Redesigning a minibinder for a flavodoxin-like protein

The target is a bacterial flavodoxin-like domain-containing protein.

Target sequence: MKTLIVYDSFFGNTEKIAQAIGNSLSFKENVETLRVSEVKPEQLIGLELIIVGSPTRVFKPTKAIMNFLNKIPLSGLKGVKVAAFDTRISTANVSSRLLNILVKLFGYAAKPIAYKLEKKGGSLIIPPEGFFVKDSKGPLKDGELERAVDWAKIIMKTL

Starting binder: SYKEALRLLLEALDEMKEEFPDDEEFRAALREFRRLFLAYSEIFGDDDDDDDLSYEEARRLEEEYEPQIPALIAARRRLTEALERAEQ

This is the structural model for those sequences.
């Protein structure tokens, strides 16, 4: 299963999630896990699975991730299975009318990533997923690396 | 879409403004947050499919804006606190 995991990461949290996913796949020798700046067009040739991840920055993916997705040719992911994830700050302990409105209206990074992947011809195999950080710079909330491993197991079952 | 989400946010802020028309701190906090969020949206709000930016240009825009993120976060927190006080 030729697989590419593409991520952007400012503080290492999204990188850790991407690496945990890549190392957990049973076909991990066929998996390249790359920062978005390292991806070359030839790495999309013959691809069977692409997983794209980004931190959520003011309710959006990074511009670099969106730029990467926008440059994929129309139908460039035809026949490719796709999945998306983000890292996000937990709002579980925040009771805020304003924050609830912002989250409801703008959401998180994984959803627009998944939309773009489908627009380029990909087949979304699992709902977009978010992994929690404790603060804007991290660290990851306890248990999130384990959840990333579990998410990779679910992806394998859908292949 | 981002454009529709922004329109709905501005409507929600206008409704909140009308709930507390004489609260000067709330109005000031709302105005500051609105201004900063619109400035962010001007730079990052429209992710068109045919973006000509290189990776380096995209990273440069993000790096140029990065110093303003603390102010946007602080403005959101200020508005949240002002809203909570007004609702008491």
């Amino acid at each position: 299963m030729k697989t590419l995991i593409v991520y952007d990461s400012f503080f290492g949290n999204t990188e850790k999630i991407a690496q945990a996913i890549g190392n957990s796949l049973s076909f991990k020798e066929n998996v390249e896990t790359l920062r978005v700046s390292e991806v070359k067009p030839e790495q999309l040739i013959g691809l069977e699975l692409i997983i794209v991840g980004s931190p959520t920055r003011v309710f959006k993916p990074t511009k670099a991730i969106m730029n990467f997705l926008n440059k994929i040719p129309l139908s460039g992911l035809k026949g490719v299975k796709v999945a998306a994830f983000d890292t996000r700050i937990s709002t579980a302990n925040v009771s805020s009318r304003l924050l609830n409105i912002l989250v409801k209206l703008f959401g998180y990074a994984a959803k627009p990533i998944a939309y773009k992947l489908e627009k380029k011809g990909g087949s979304l195999i699992i709902p977009p997923e978010g992994f929690f950080v404790k603060d804007s710079k991290g660290p990851l909330k306890d248990g999130e690396l384990e959840r990333a491993v579990d998410w990779a197991k679910i992806i394998m079952k859908t292949l | 879409s981002y454009k529709e989400a922004l329109r709905l946010l501005l409507e929600a802020l206008d409704e909140m403004k009308e709930e507390f028309p004489d609260d000067e701190e709330f109005r000031a906090a709302l105005r500051e947050f609105r201004r900063l969020f619109l400035a962010y949206s001007e730079i990052f709000g429209d992710d068109d499919d045919d973006d000509d930016l290189s990776y380096e240009e995209a990273r440069r825009l993000e790096e140029e804006y990065e110093p303003q993120i603390p102010a946007l976060i602080a403005a959101r927190r200020r508005l949240t606190e002002a809203l909570e006080r007004a609702e008491q």

All structures and binding effects here are computed rather than measured, and they may be mistaken.

1. After Ala58→Glu + Glu62→Arg, does predicted binding go down? Yes, sharply. In the starting binder, both residues sit on helix 3 against the target's Lys63, and Glu62 also hydrogen-bonds to that residue's backbone. The variant has no reliable pose, so we can only suspect crowding at position 58 or the charge reversal at 62. The starting design remains the baseline.

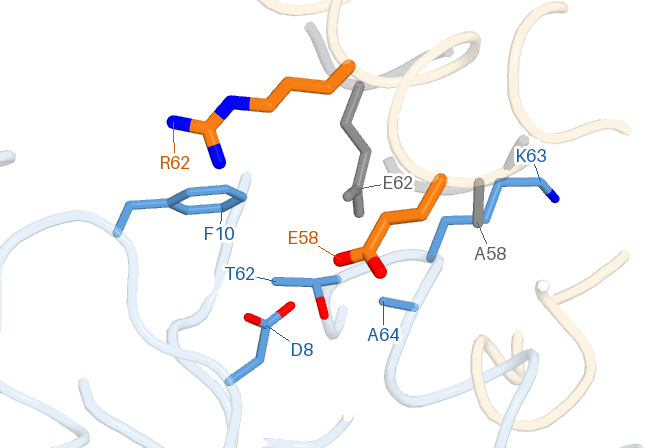
Ala58→Glu + Glu62→Arg laid onto the earlier pose near target Asp8, Thr62 and Lys63, with old side chains gray, new ones orange and target residues blue. Throughout, dashed lines are the polar contacts of just the one model drawn; the text counts only contacts that most of the models share.

2. Is it correct to say that Leu8→Arg + Asp47→Pro outperforms the baseline in predicted binding? It is, and both substitutions carry forward. On helix 1, Arg8 rests against target Leu105 as leucine did. In the loop, Pro47 trades a salt bridge with target Lys60 for packing against it, while binder Tyr2 and the Gly45 backbone gain hydrogen bonds to that lysine. Proline may steady the loop, though either substitution could be responsible.

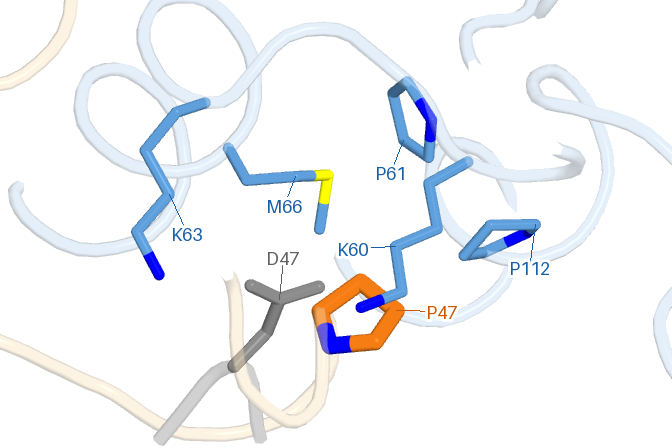
Asp47→Pro beside target Lys60, Lys63 and Met66.

3. Does Arg59→Glu + Ile69→His beat the baseline? No, it is predicted to underperform. On helix 3, His69 gains a hydrogen bond to target Arg57, but Glu59 gives up arginine's salt bridge with target Asp8 and its packing on Phe10. The loss may outweigh the gain in this pairing.

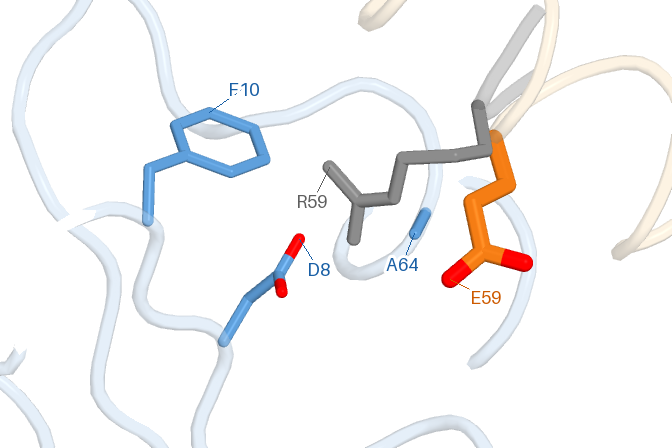
Arg59→Glu near target Asp8, Phe10 and Ala64.

4. Does Ser54→Arg + Glu62→Ser improve predicted binding, or is it a liability? It's a serious liability. The binder's loop residue Ser54 only grazes the target, whereas Glu62 lies against target Phe10, Thr62 and Lys63. No convincing complex emerges, and removing the well-connected glutamate is the likelier cause.

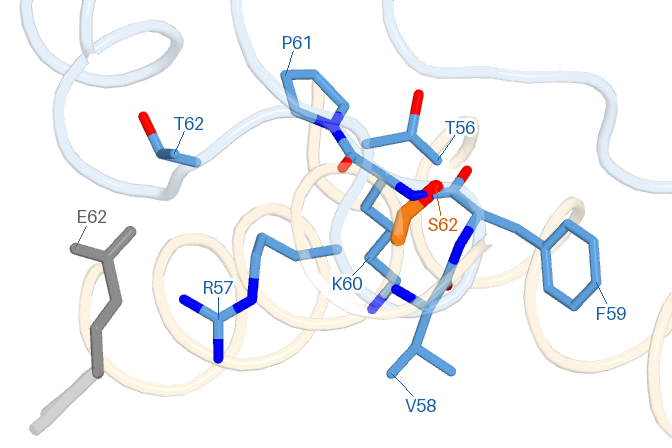
Glu62→Ser laid onto the earlier pose near target Arg57, Lys60 and Thr62.

5. With Tyr2→Lys + Ala12→Val, does modelled binding drop? Yes, a long way. Binder Tyr2 packs against target Lys60 and Phe106 and hydrogen-bonds to the former. Its replacement makes only a hydrogen bond to the Phe106 backbone and brings a positive charge near Lys60. Val12 still meets target Ile101, so the missing ring is the more obvious suspect.

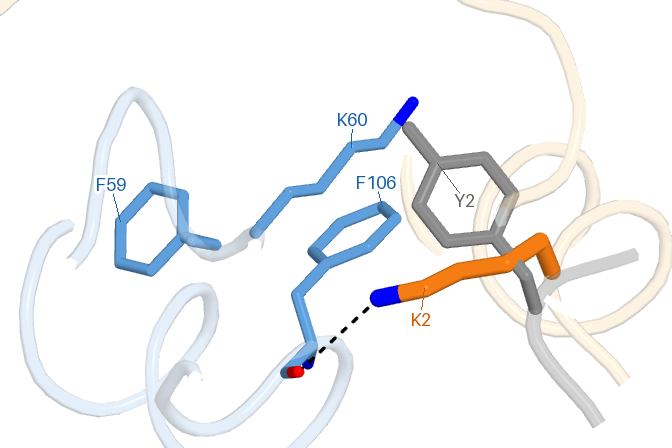
Tyr2→Lys beside target Phe59, Lys60 and Phe106.

6. Is it fair to say that Phe37→Trp + Tyr55→Val outperforms the baseline? No, predicted binding is on par, and neither is kept. On helix 2, Trp37 adds target Val58 and Phe59 to its contacts with Leu102 and Phe106. On helix 3, Val55 keeps target Val36 but exchanges Ser37 and Ala64 for Asn67 and Phe68. Binder Asp50 and Arg59 lose salt bridges, perhaps offsetting the extra packing.

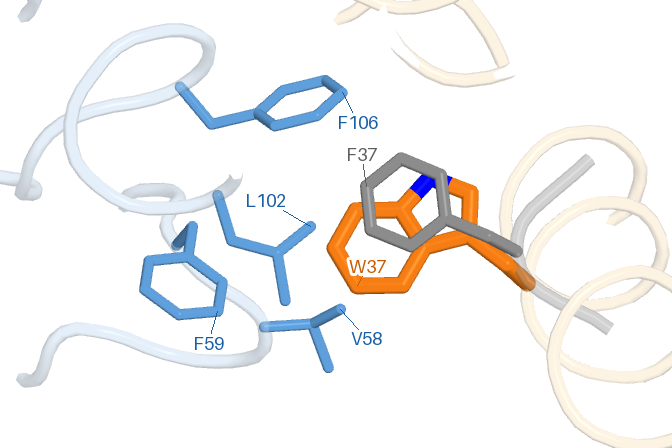
Phe37→Trp among target Val58, Phe59, Leu102 and Phe106.

7. Does Tyr55→Val + Pro70→Asp outperform the baseline? Yes, it is predicted to bind better, and both substitutions join the baseline. Val55 nestles against target Val36, Ser37, Asn67 and Phe68. Asp70 forms a salt bridge with target Lys137 where proline had no lasting contact, and removing a proline may also suit helix 3. Since Val55 brought no net gain in step 6, Asp70 is a plausible contributor, but it is not tested alone.

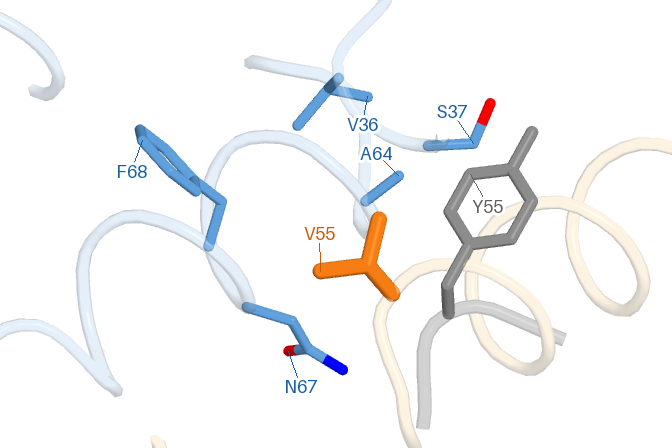
Tyr55→Val among target Val36, Ser37, Ala64, Asn67 and Phe68.

8. Does Ala58→Phe + Leu79→Glu help predicted binding or hurt it? It hurts badly. Binder Ala58 fits against target Lys63, Ala64 and Asn67, and Leu79 against target Leu98. The variant finds no dependable pose. A ring in a tight space and a charge against a greasy side chain could each explain that.

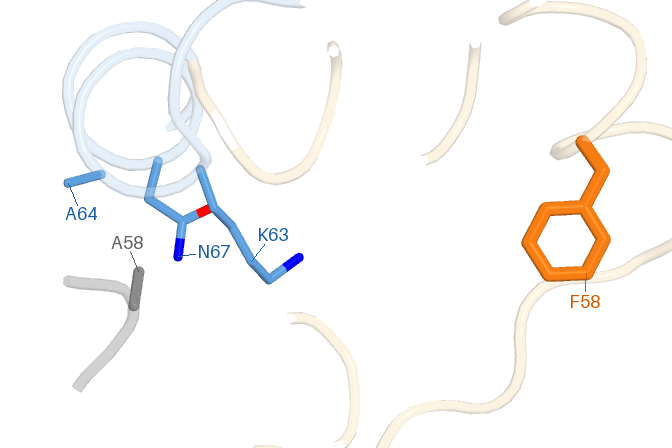
Ala58→Phe laid onto the earlier pose beside target Lys63, Ala64 and Asn67.

9. After Tyr2→Met + Arg76→Val, does predicted binding fall? Yes, steeply. Met2 still touches target Lys60 but loses the hydrogen bond and the contact with Phe106. On helix 3, Arg76 lay along target Leu99 and Leu102, and the shorter valine hardly reaches the surface. Both changes seem to leave the target's hydrophobic patch less covered.

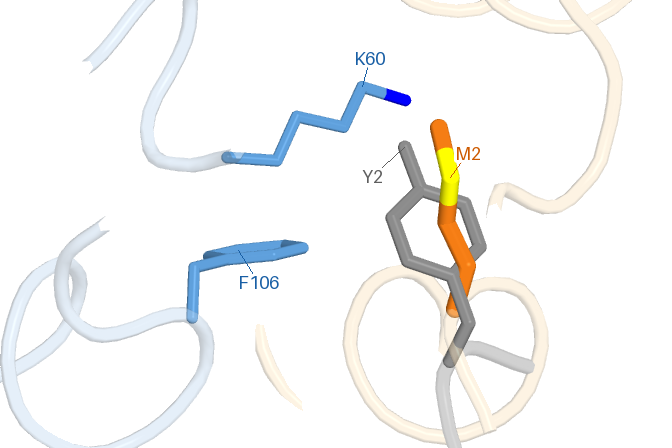
Tyr2→Met beside target Lys60 and Phe106.

10. Would it be correct to say that Arg59→Glu + Glu66→Gln beats the baseline? No, they are on par in predicted binding, and the baseline stays. Glu59 swaps a salt bridge with target Asp8 for one with Arg35 and hydrogen-bonds to Ser37. Binder Gln66 turns a salt bridge with target Arg57 into a hydrogen bond. With both charges nearby on the target, position 59 can apparently take either sign, although glutamate found no such partner in step 3.

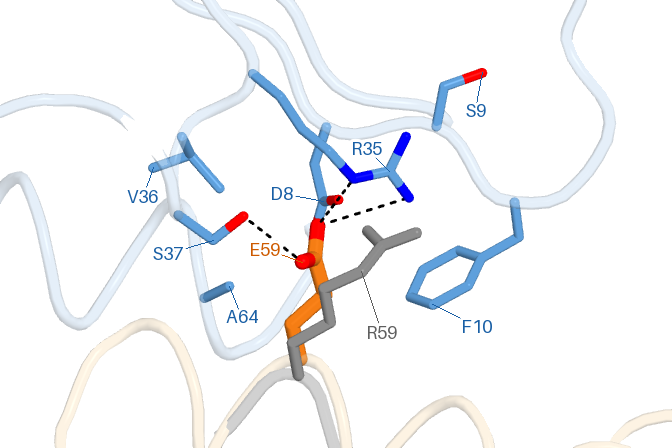
Arg59→Glu near target Asp8, Phe10, Arg35 and Ser37.

11. Does Glu63→Ile + Arg76→Tyr outperform the baseline? No, they are predicted to perform alike, so neither is adopted. Binder Ile63 leans on target Phe10 just as glutamate did. Tyr76 keeps target Leu102 and trades Leu99 for Leu98. Set beside step 9, this suggests that reach matters more than charge at position 76.

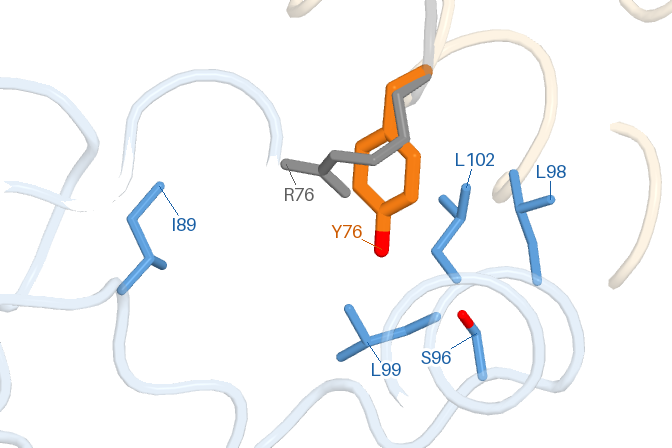
Arg76→Tyr beside target Leu98, Leu99 and Leu102.

12. Is Glu19→Arg + Glu62→Pro an asset or a liability for predicted binding? A major liability. The baseline's Glu19 and Glu62 form salt bridges with target Arg97 and Arg57, respectively. The variant cannot be placed with confidence, but arginine at 19 would face a like charge, and proline at 62 could distort helix 3.

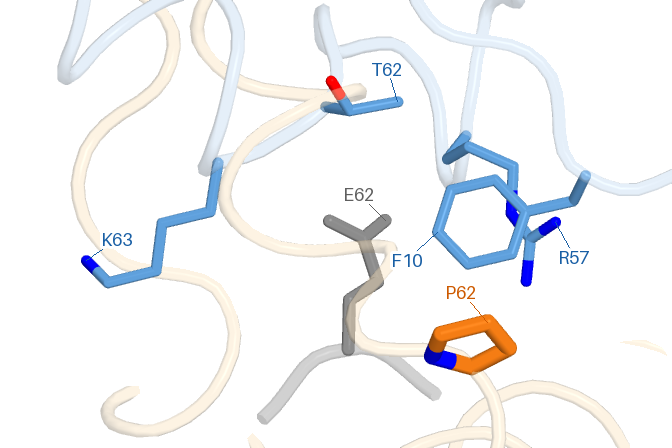
Glu62→Pro laid onto the earlier pose near target Phe10, Arg57, Thr62 and Lys63.

13. Does Ala58→Trp + Thr80→Lys send predicted binding down? Yes, far down. Trp58 touches the same target residues as alanine, and Lys80 settles against target Ser96. However, binder Leu53 and Leu61 both lose contact with target Lys63. The large ring may be prying its neighbours away.

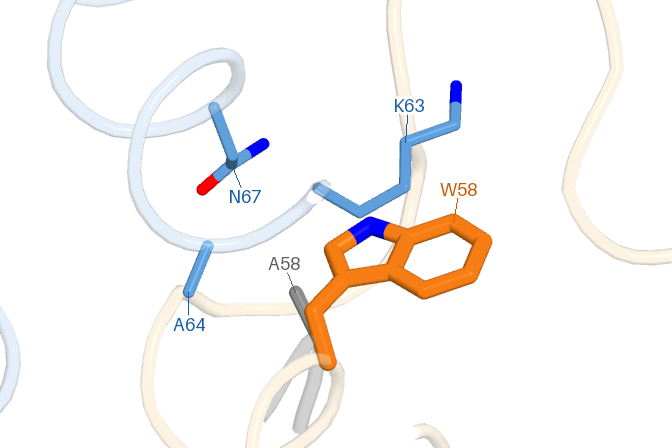
Ala58→Trp against target Lys63, Ala64 and Asn67.

14. Is it accurate to say that Leu13→Gln + Glu19→Ser outperforms the baseline? No, it is predicted to underperform by a wide margin. Position 13 has little target contact either way, but Ser19 loses the salt bridge to target Arg97. Further along helix 1, binder Tyr2 and Ala5 lose their packing on target Phe106 and Leu105, suggesting that the helix shifts.

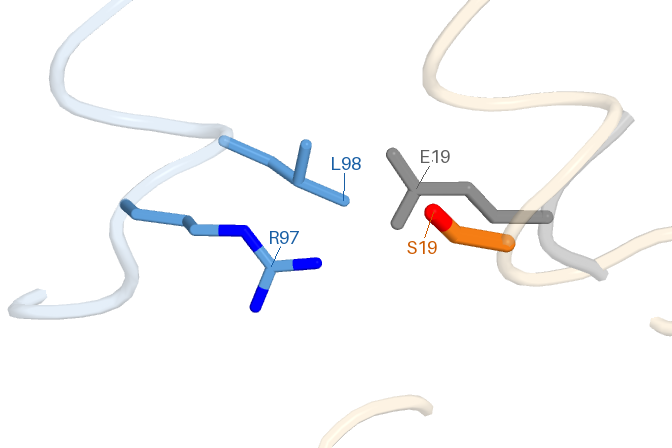
Glu19→Ser near target Arg97 and Leu98, with the old binder laid onto the new pose.

15. Does Arg8→Leu + Val55→Phe do better than the baseline? No, its modelled binding is weaker. Leu8 restores the original residue and still meets target Leu105. Phe55 contacts target Val36, Ser37 and Ala64, like the original tyrosine, and gives up Asn67 and Phe68. Valine may fit better here, though losing Arg8 could also matter.

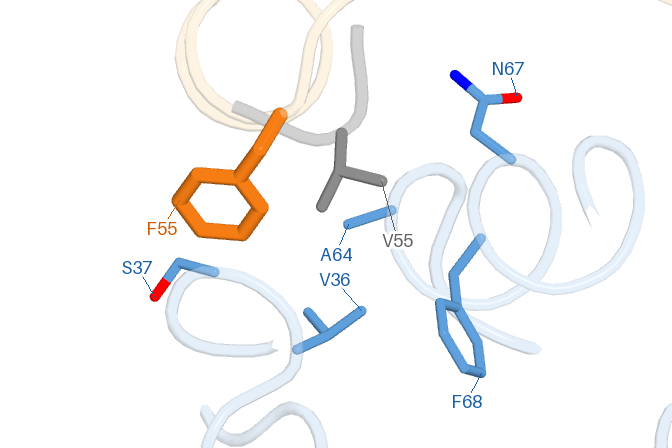
Val55→Phe among target Val36, Ser37, Ala64, Asn67 and Phe68.

16. Does Leu6→Asp + Arg77→Gly improve predicted binding, or set it back? It sets it back. Binder position 6 only brushes the target before and after, while Gly77 forfeits a salt bridge with target Asp135. Glycine may also loosen helix 3, and binder Phe33 and Phe37 each lose a hydrophobic contact.

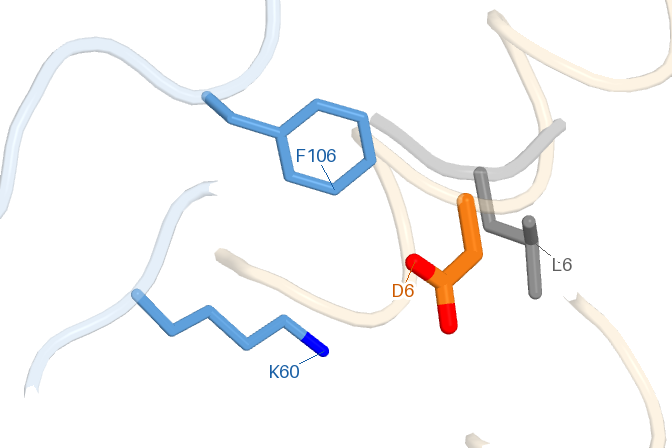
Leu6→Asp near target Lys60 and Phe106.

17. After Met16→Gln + Ala58→Glu, does predicted binding decline? Yes, severely. In the baseline, Met16 covers target Arg97 and Ile101, a job less suited to polar glutamine. No trustworthy pose shows what happens, but once again a larger residue at binder position 58 accompanies a large loss.

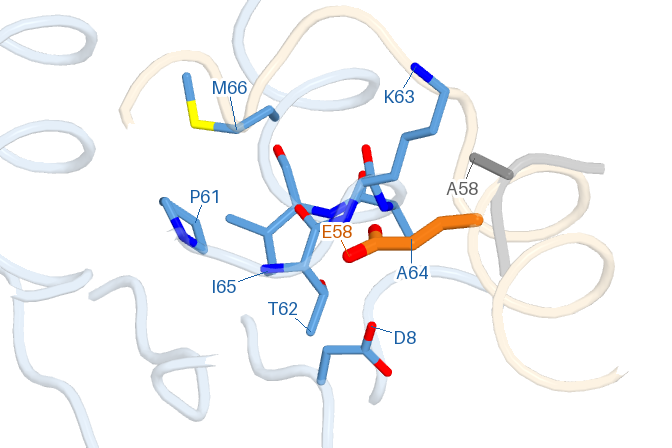
Ala58→Glu laid onto the earlier pose near target Thr62, Lys63 and Ala64.

18. Is it correct that Leu6→Phe + Glu19→Ile outperforms the baseline? No, it falls far short in predicted binding. Phe6 stays at the fringe of the interface, and Ile19 cannot pair with target Arg97. Binder Ala12 and Met16 also lose contacts with target Ile101 and Arg97, as if Glu19 had helped hold helix 1 in place.

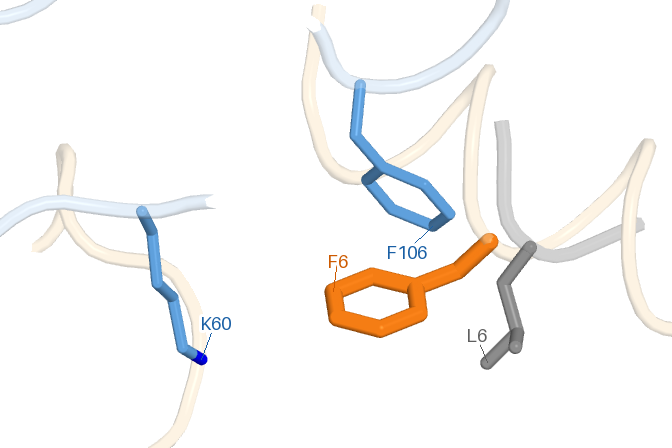
Leu6→Phe near target Lys60 and Phe106.

The best design overall comes from step 7 and carries Leu8→Arg + Asp47→Pro + Tyr55→Val + Pro70→Asp. It is predicted to bind better than the start, with a confidently modelled interface.

Final binder: SYKEALRRLLEALDEMKEEFPDDEEFRAALREFRRLFLAYSEIFGDPDDDDDLSVEEARRLEEEYEPQIDALIAARRRLTEALERAEQ

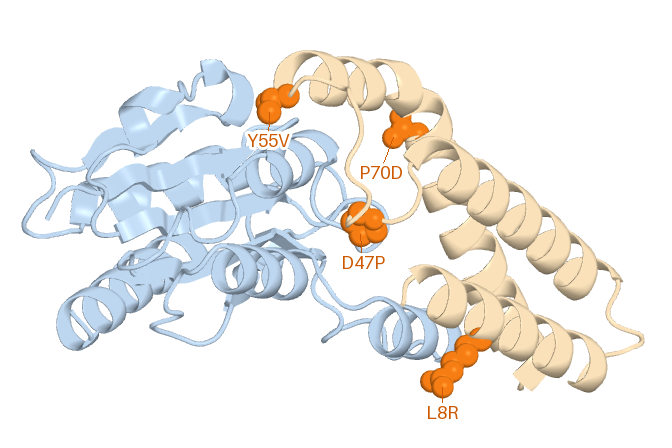
The final complex, with the target pale blue, the binder pale orange and side chains that differ from the start as orange spheres.

What does this target want? Every substitution came in a pair, so lessons about single positions are inferences. The predictions favor covering the target's hydrophobic patch of Leu98, Ile101, Leu102, Leu105 and Phe106 with an aromatic residue at binder position 2, nonpolar residues at 9, 16, 33, 37 and 79, and a long or large side chain at 76.

Near target Lys63, Ala64 and Asn67, they favor a small alanine at binder position 58, with valine at 55 and proline in the preceding loop at 47. Around these contacts they favor matched charges: binder Glu19 with target Arg97, Glu62 with Arg57, Asp70 with Lys137 and Arg77 with Asp135. Binder positions 59, 63 and 66 look more tolerant.

The changes to avoid are enlarging binder Ala58 and replacing Tyr2, Glu19 or Glu62. Every variant that does any of these is predicted to bind far worse.